Our target was the mRNA interferase MazF, a bacterial toxin that cuts RNA. The site combined a helix bearing nonpolar and acidic side chains with neighboring strands and a loop.

The target sequence: MSWRRFDIYLVNPEAALAEGHKGRPCVIVSPDEMNVQINTVIVAPLTTRGRAYPTRIPCHVAGKDSFIVLDQLRTVEKSRLTRRLGRLPQPSQVLLLEALAELFAE

The starting binder, a nanobody: EVQLVESGGGLVQPGGSLTLSCAASGFTSDPLLLAWYRQAPGKKRELVAGISISGTKFYMDSVKGRFTISRDNAKNSVYLQMNSLRAEDTAVYYCAAYGVRDDKFRFYWGQGTLVTVSS

Co-folded model of the target and the binder:
């Protein structure tokens, strides 16, 4: 199944750079009910640079320690998700959803 | 500095029960997550159960209804009540914590406690 919540994809930049541009790893955070119905998903980017902030959720992906950057959520078209890199481990899934709830709480 | 100390492992018959305990110390603040993992001979380490600082619990499918995780934030301790034990539950059980030290989130592991389920 494609484009599932908590899957990690390489996401191409929006601008079409002909030379050597690299996609950025992002995790799908939108619910699967949304992901199956429309041509976009909501993602959060991963970075290897990070400090302990409430909006930075750590994870280990593809042999690297990374942070999920919840203050940089974005909607992307599915065509920009080019390669599946893996899936967020369940402990990080729980921390991610809790941090999202806190971020948007009153 | 950071220490995770497991206890409660041992030999038990199928259908029996054990309680595992893990005391966590040395964190700057309460860990965001406490969890139990296990590793059986010849297999990869796998998540068994976890509990977040907010009290959200999660379990691998094969232990749901048999195992209960709990946490005592005042003691920085996590417990795993294991009921209806099966031979397949035989493994080294590791306490794990996700917390902050020196402004960095890190995953920490205990040394493990052996659980053997055998007749």
């Amino acid at each position: 199944m494609s484009w599932r919540r908590f899957d990690i994809y390489l996401v191409n930049p929006e601008a079409a750079l002909a030379e050597g541009h690299k996609g950025r790893p992002c995790v799908i955070v939108s619910p699967d009910e949304m992901n199956v119905q429309i041509n976009t998903v909501i993602v959060a980017p991963l970075t290897t640079r990070g400090r302990a902030y409430p909006t930075r959720i750590p994870c280990h992906v593809a042999g690297k320690d990374s942070f999920i950057v919840l203050d940089q959520l974005r909607t992307v078209e599915k065509s920009r998700l080019t390669r599946r890199l893996g899936r967020l481990p369940q402990p990080s899934q729980v921390l991610l959803l809790e941090a999202l709830a806190e971020l948007f709480a009153e | 500095e950071v220490q995770l100390v497991e206890s409660g492992g041992g030999l038990v018959q199928p259908g029996g029960s054990l309680t595992l305990s893990c005391a966590a110390s040395g964190f700057t603040s309460d860990p965001l997550l406490l969890a139990w993992y296990r590793q059986a001979p010849g297999k990869k380490r796998e998540l068994v159960a976890g509990i977040s600082i907010s009290g959200t619990k999660f379990y691998m499918d094969s232990v749901k209804g048999r195992f209960t995780i709990s946490r005592d934030n005042a003691k920085n301790s996590v417990y795993l009540q294991m009921n209806s034990l099966r031979a397949e539950d035989t493994a080294v059980y590791y306490c794990a914590a996700y917390g902050v030290r020196d402004d960095k989130f890190r995953f920490y592991w205990g040394q493990g406690t052996l659980v053997t389920v055998s007749s």

Numbering runs sequentially along each chain, without an antibody scheme. Every structure here was computed, so each effect on binding is a prediction rather than a measurement.

At the outset, the binder's CDR2 loop lay against the target helix, from Q90 to E98, while CDR3 reached across to target R51, A52, P58, F67 and L95. Each step edited the best binder so far, which we will call the reference, and was compared with it.

## Step 1: S52R and Y59L

The binder bearing S52R and Y59L fell far short of the reference in the predictions. Binder S52 had hydrogen-bonded to target E98, while Y59 only grazed target Q90. The variant could not be placed reliably. Arginine complements glutamate in charge but may have been too long for the serine's spot, although the two edits were not separated.

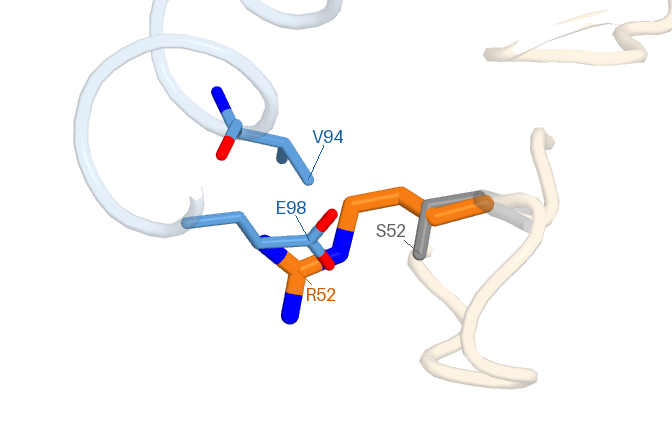
S52R laid onto the earlier pose near target V94 and E98, with the old side chain gray, the new one orange and target residues blue. These views use one predicted model apiece and draw its polar contacts as dashes; some don't hold up in repeat predictions, and the text doesn't count them.

## Step 2: D103E

With D103E, predicted affinity stayed about where it was. Both acids formed a salt bridge with target R51 and a backbone-to-backbone hydrogen bond with target A52, so the extra methylene apparently mattered little. The edit was not kept.

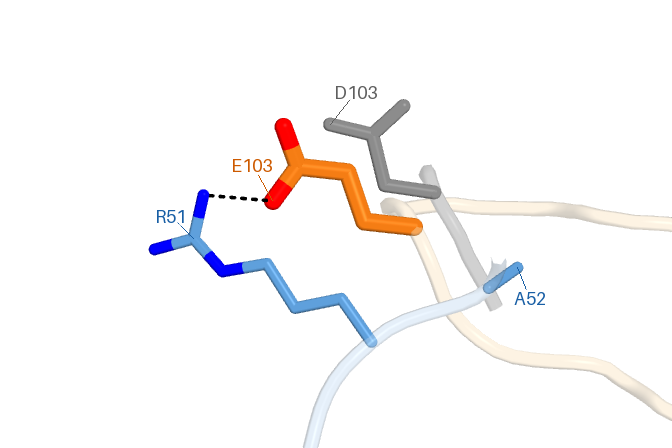
D103E beside target R51 and A52.

## Step 3: Y59A and Y98W

Y59A with Y98W weakened predicted binding. Binder Y98 had rested on target P58 and L95, whereas Y59 merely brushed target Q90. No dependable pose emerged, but the larger tryptophan may have fitted that nonpolar patch poorly.

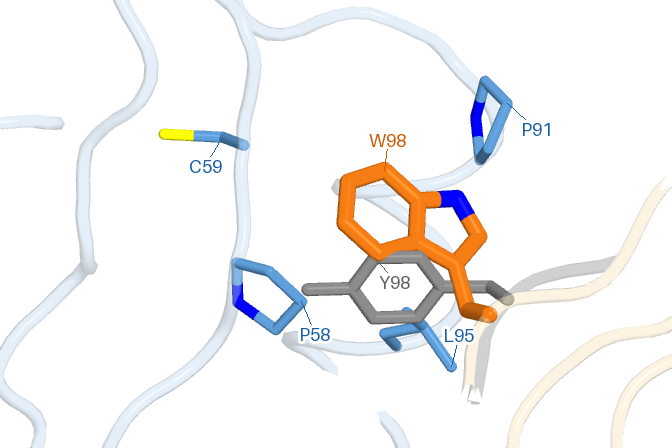
Y98W among target P58, C59, P91 and L95.

## Step 4: S54N and F58N

The binder bearing S54N and F58N was predicted to underperform the reference. Binder S54 had hydrogen-bonded to target E98, and F58 had covered target Q90, P91 and V94. The new pose was uncertain. A small amide would be a poor substitute for a phenyl ring on that surface, though either edit could have contributed.

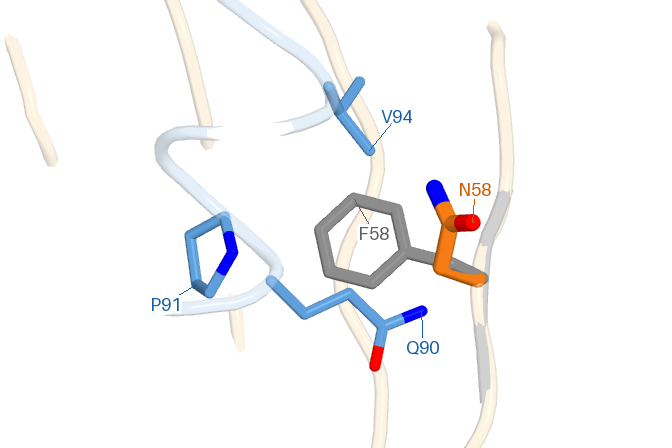
F58N laid onto the earlier pose, with target Q90, P91 and V94.

## Step 5: F58M and Y98A

With F58M and Y98A, computed affinity fell. The binder gave up one ring against target Q90, P91 and V94 and another against target P58 and L95, and it found no convincing placement. Lost packing was a plausible cause, since alanine fills little of a tyrosine's space.

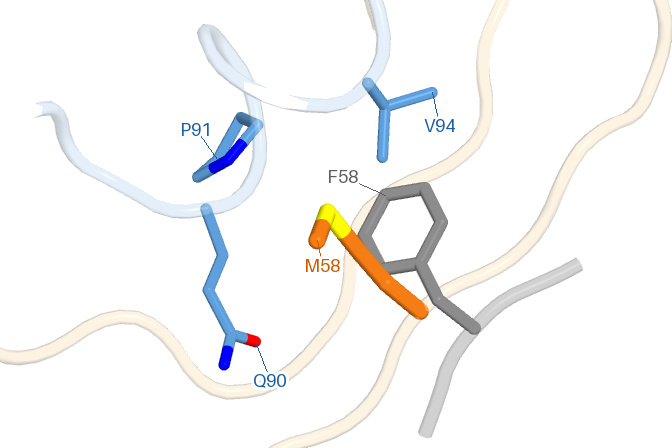
F58M beside target Q90, P91 and V94.

## Step 6: D103G and F105D

D103G with F105D weakened modelled binding and left the pose unresolved. Binder D103 had paired with target R51, and F105 had lain against target A52, P58 and F67. Aspartate on that nonpolar patch would be costly to strip of water, which may explain the loss, though the glycine's share was unknown.

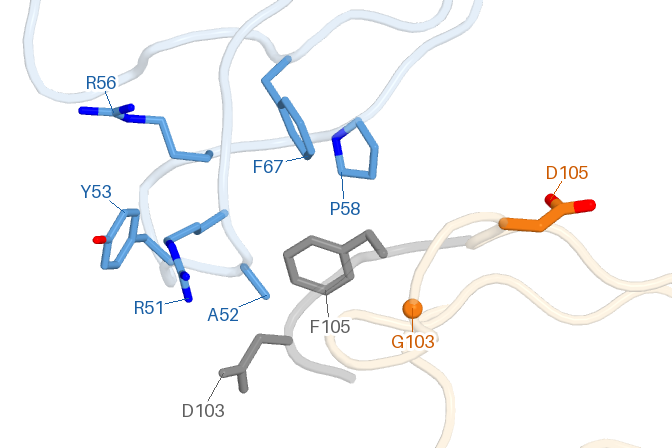
F105D and D103G laid onto the earlier pose, with target R51, A52, Y53, R56, P58 and F67.

## Step 7: V100W and D103Y

The binder bearing V100W and D103Y underperformed the reference in the calculations. Binder V100 had touched target A52, near the salt bridge from D103 to target R51. Two bulky rings may have crowded this target loop, but there was no trustworthy pose to confirm it.

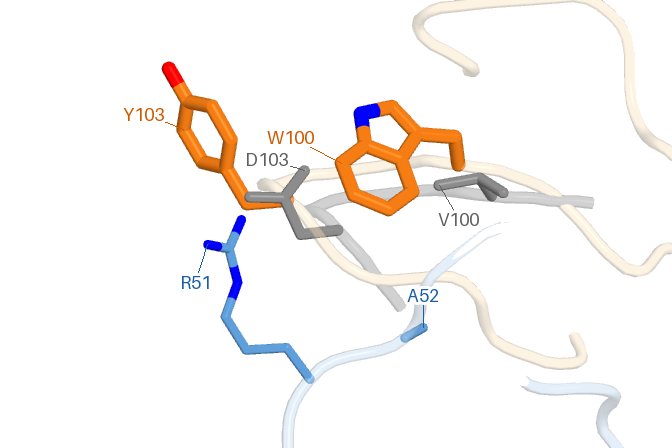
V100W and D103Y near target R51 and A52.

## Step 8: F58M and Y98F

With F58M and Y98F, predicted affinity dropped. Phenylalanine preserved the ring that had met target P58 and L95, yet the binder's placement was doubtful. The cost could have come from the missing hydroxyl or from losing the other ring over target P91 and V94. Our reference was still the starting design.

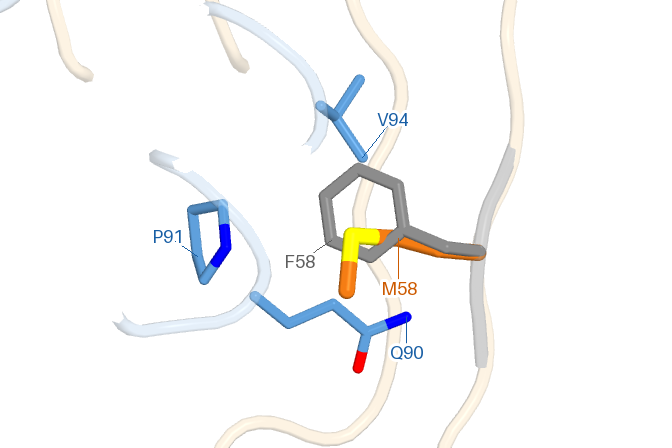
F58M laid onto the earlier pose, against target Q90, P91 and V94.

## Step 9: L34M and S54R

L34M with S54R improved predicted binding. Where binder S54 had offered a hydrogen bond, R54 lay along target E98 and formed a salt bridge with it. Binder Y98 also gained contact with target P91. Position 34 had no consistent contact before or after, so charge pairing was the likelier explanation, though it was not isolated. Both edits entered the reference.

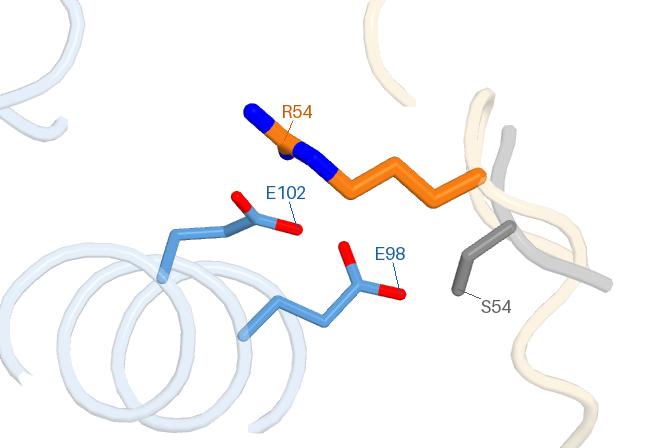
S54R beside target E98 and E102.

## Step 10: L32R and K104I

The binder bearing L32R and K104I was predicted to outperform the reference. In CDR1, L32 had leaned on target P58 and L95; R32 instead formed a salt bridge with target E102. Neither residue at binder position 104 held a steady contact.

The pose also shifted. Binder F105 gained packing on target Y53, and F107 on target P58, while binder L47, Y98 and V100 lost contact with target Q90, P91 and A52, respectively. Another positive charge plausibly suited the acidic helix, but the rearrangement could also have helped. Both edits were carried forward.

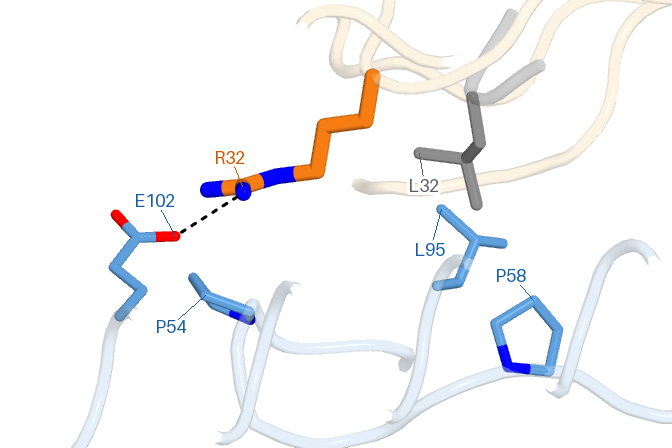
L32R among target P54, P58, L95 and E102.

## Step 11: K57R and D103G

With K57R and D103G, computed affinity was essentially unchanged. Binder position 57 had no lasting contact either way. In the shifted pose, D103 had made only a backbone hydrogen bond to target R51, and its loss with glycine seemed to cost little. Neither edit was kept.

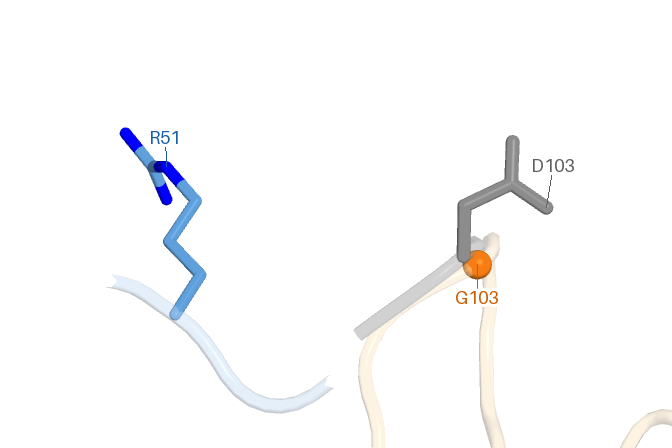
D103G beside target R51.

## Step 12: F58Y and Y59G

F58Y with Y59G had no clear effect on predicted binding. Binder Y58 still covered target Q90, P91 and V94, suggesting that either ring could serve, and G59 made a backbone hydrogen bond to target Q90. Meanwhile, binder F105 lost contact with target A52, and F107 with target P58, perhaps offsetting any gain. The reference stood.

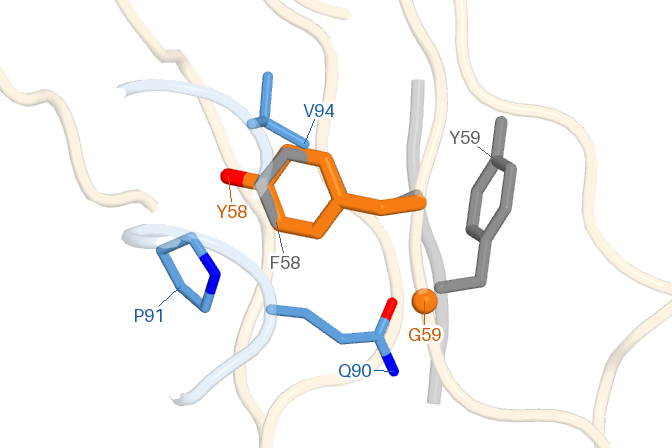
F58Y and Y59G beside target Q90, P91 and V94.

## Step 13: Y98M

The binder bearing Y98M was predicted to underperform the reference by a wide margin. With the tyrosine gone from target P58 and L95, no reliable pose remained. This single edit let us pin the loss on one position: nonpolar character was apparently insufficient without the tyrosine's flat ring or its hydroxyl.

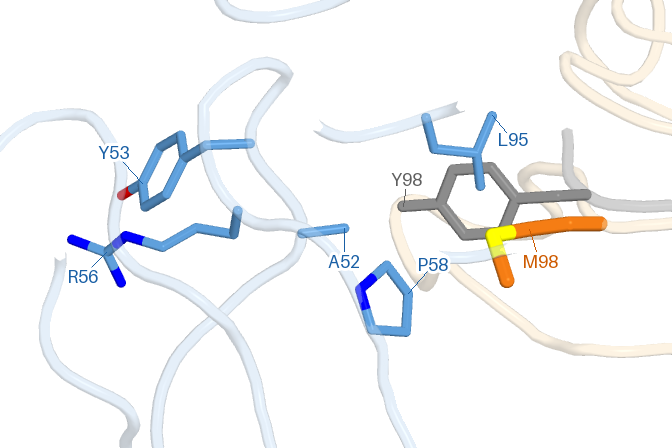
Y98M among target A52, Y53, R56, P58 and L95.

## Step 14: D103G and F107D

With D103G and F107D, predicted affinity rose. Binder F107 had rested on target P58, whereas D107 sat against target H60 and hydrogen-bonded to it. G103 gave up a backbone hydrogen bond and only skimmed target R51. Elsewhere, binder R54 gained a salt bridge with target E102, and binder Y98 and F105 gained packing on target P91 and P58, respectively.

Since D103G had been part of a neutral pair in step 11, the carboxylate meeting histidine was the likelier source of the gain. Both edits joined the reference.

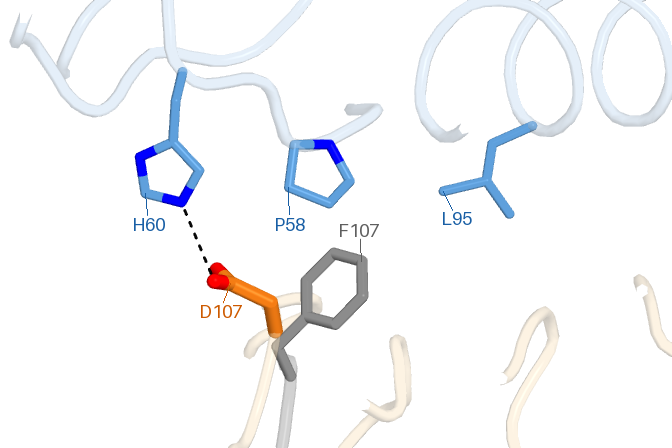
F107D near target P58, H60 and L95.

## Step 15: R32L and G103D

R32L with G103D sharply weakened modelled binding. Both edits restored starting residues, yet the variant had no clear pose. Binder R32 had been hydrogen-bonding to target Y53 and pairing with target E102, neither of which a leucine side chain can do. G103 had hardly met target R51, so suspicion fell mainly on losing the arginine.

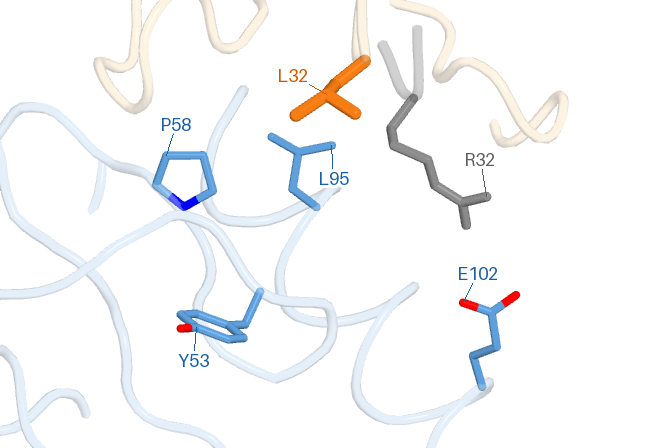
R32L among target Y53, P58, L95 and E102.

## Step 16: R32H and T56N

The binder bearing R32H and T56N fared far worse than the reference in the predictions, and its placement was uncertain. Histidine, shorter and mostly uncharged, would struggle to replace the arginine's bonds to target Y53 and E102. Binder T56 had touched target V94 and hydrogen-bonded to target E98, a double role that asparagine may also have filled poorly.

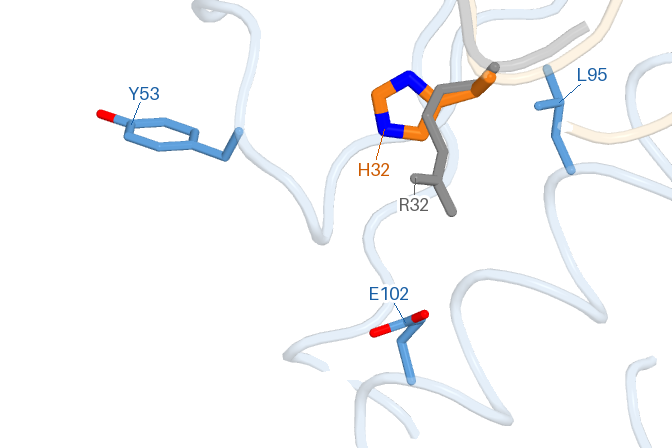
R32H near target Y53, L95 and E102.

## Step 17: D102G and G103D

With D102G and G103D, expected affinity held roughly level. Binder D102 had only brushed target R51, and G102 made no steady contact, while D103 regained the salt bridge to that arginine. The bridge brought no evident net benefit, so the reference stayed. Tolerance of G103D here also pointed to R32L as the trouble in step 15.

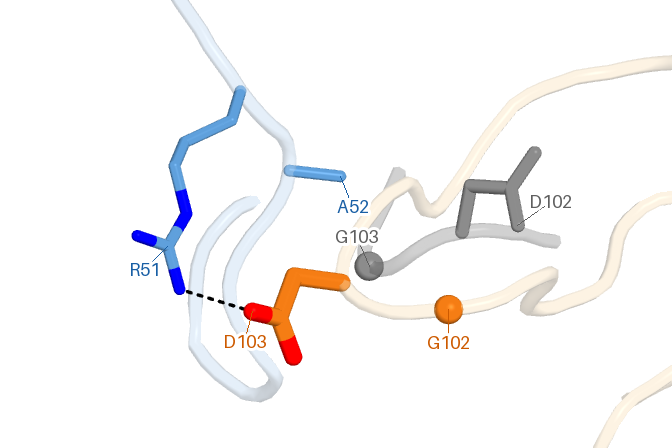
G103D and D102G beside target R51 and A52.

## Step 18: R32Y and F105N

R32Y with F105N greatly weakened predicted binding. The edits removed the charge facing target E102 and the ring nestled against target Y53, I57, P58 and L95. Either loss could have been serious, and no credible pose was available to show the new contacts.

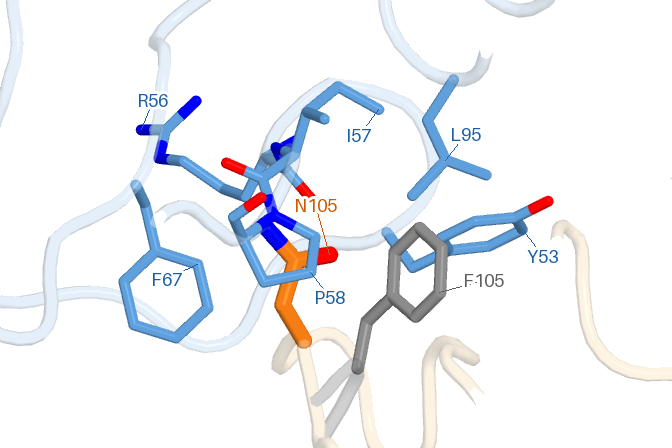
F105N laid onto the earlier pose, with target Y53, R56, I57, P58, F67 and L95.

## Step 19: R101A

The binder bearing R101A outperformed the reference in the predictions. Neither arginine nor alanine held a steady target contact, although binder I104 gained packing on target F67. Perhaps CDR3 settled differently, but the contacts at the edited position did not explain the gain. The edit was kept.

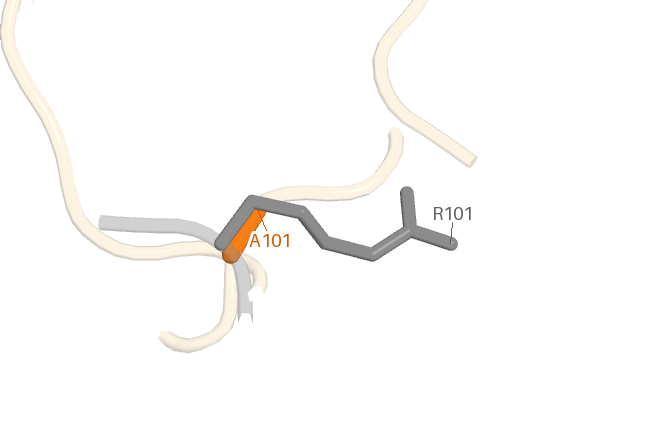
R101A, with no target residue close enough to be drawn.

## The final design

Step 19 gave us the best design overall, predicted to bind far better than the start. It carried L32R, L34M, S54R, R101A, D103G, K104I and F107D.

The final sequence: EVQLVESGGGLVQPGGSLTLSCAASGFTSDPRLMAWYRQAPGKKRELVAGISIRGTKFYMDSVKGRFTISRDNAKNSVYLQMNSLRAEDTAVYYCAAYGVADGIFRDYWGQGTLVTVSS

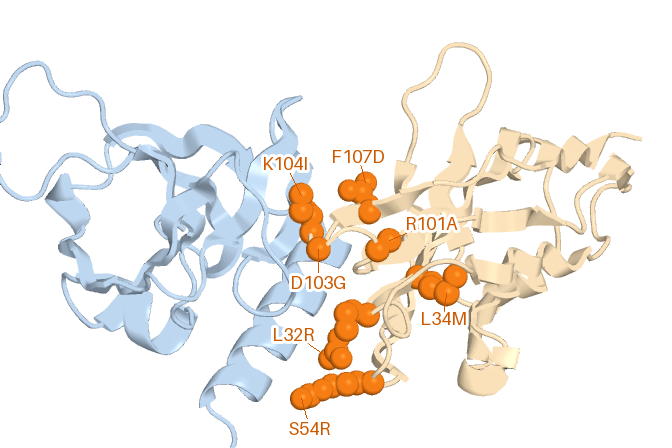
The whole final complex, with the target pale blue, the binder pale orange and side chains that differ from the start as orange spheres.

So what did MazF want from a binder? The predictions favored positive charge facing target E98 and E102, supplied by arginines at binder positions 32 and 54, with the small hydroxyl residues S52 and T56 also bonding to target E98. They favored aromatic rings over the nonpolar surface: phenylalanine or tyrosine at binder 58 on target P91 and V94, tyrosine at 98 on target P58 and L95, and phenylalanine at 105 around target Y53 and P58. At the edge, they favored aspartate at binder 107 beside target H60, and alanine over arginine at binder 101. A salt bridge to target R51 appeared optional.

The clearest thing to avoid was replacing binder Y98. The predictions also went against removing R32, putting a long side chain at 52, or giving up the rings at 58 and 105, although those warnings all came from paired edits.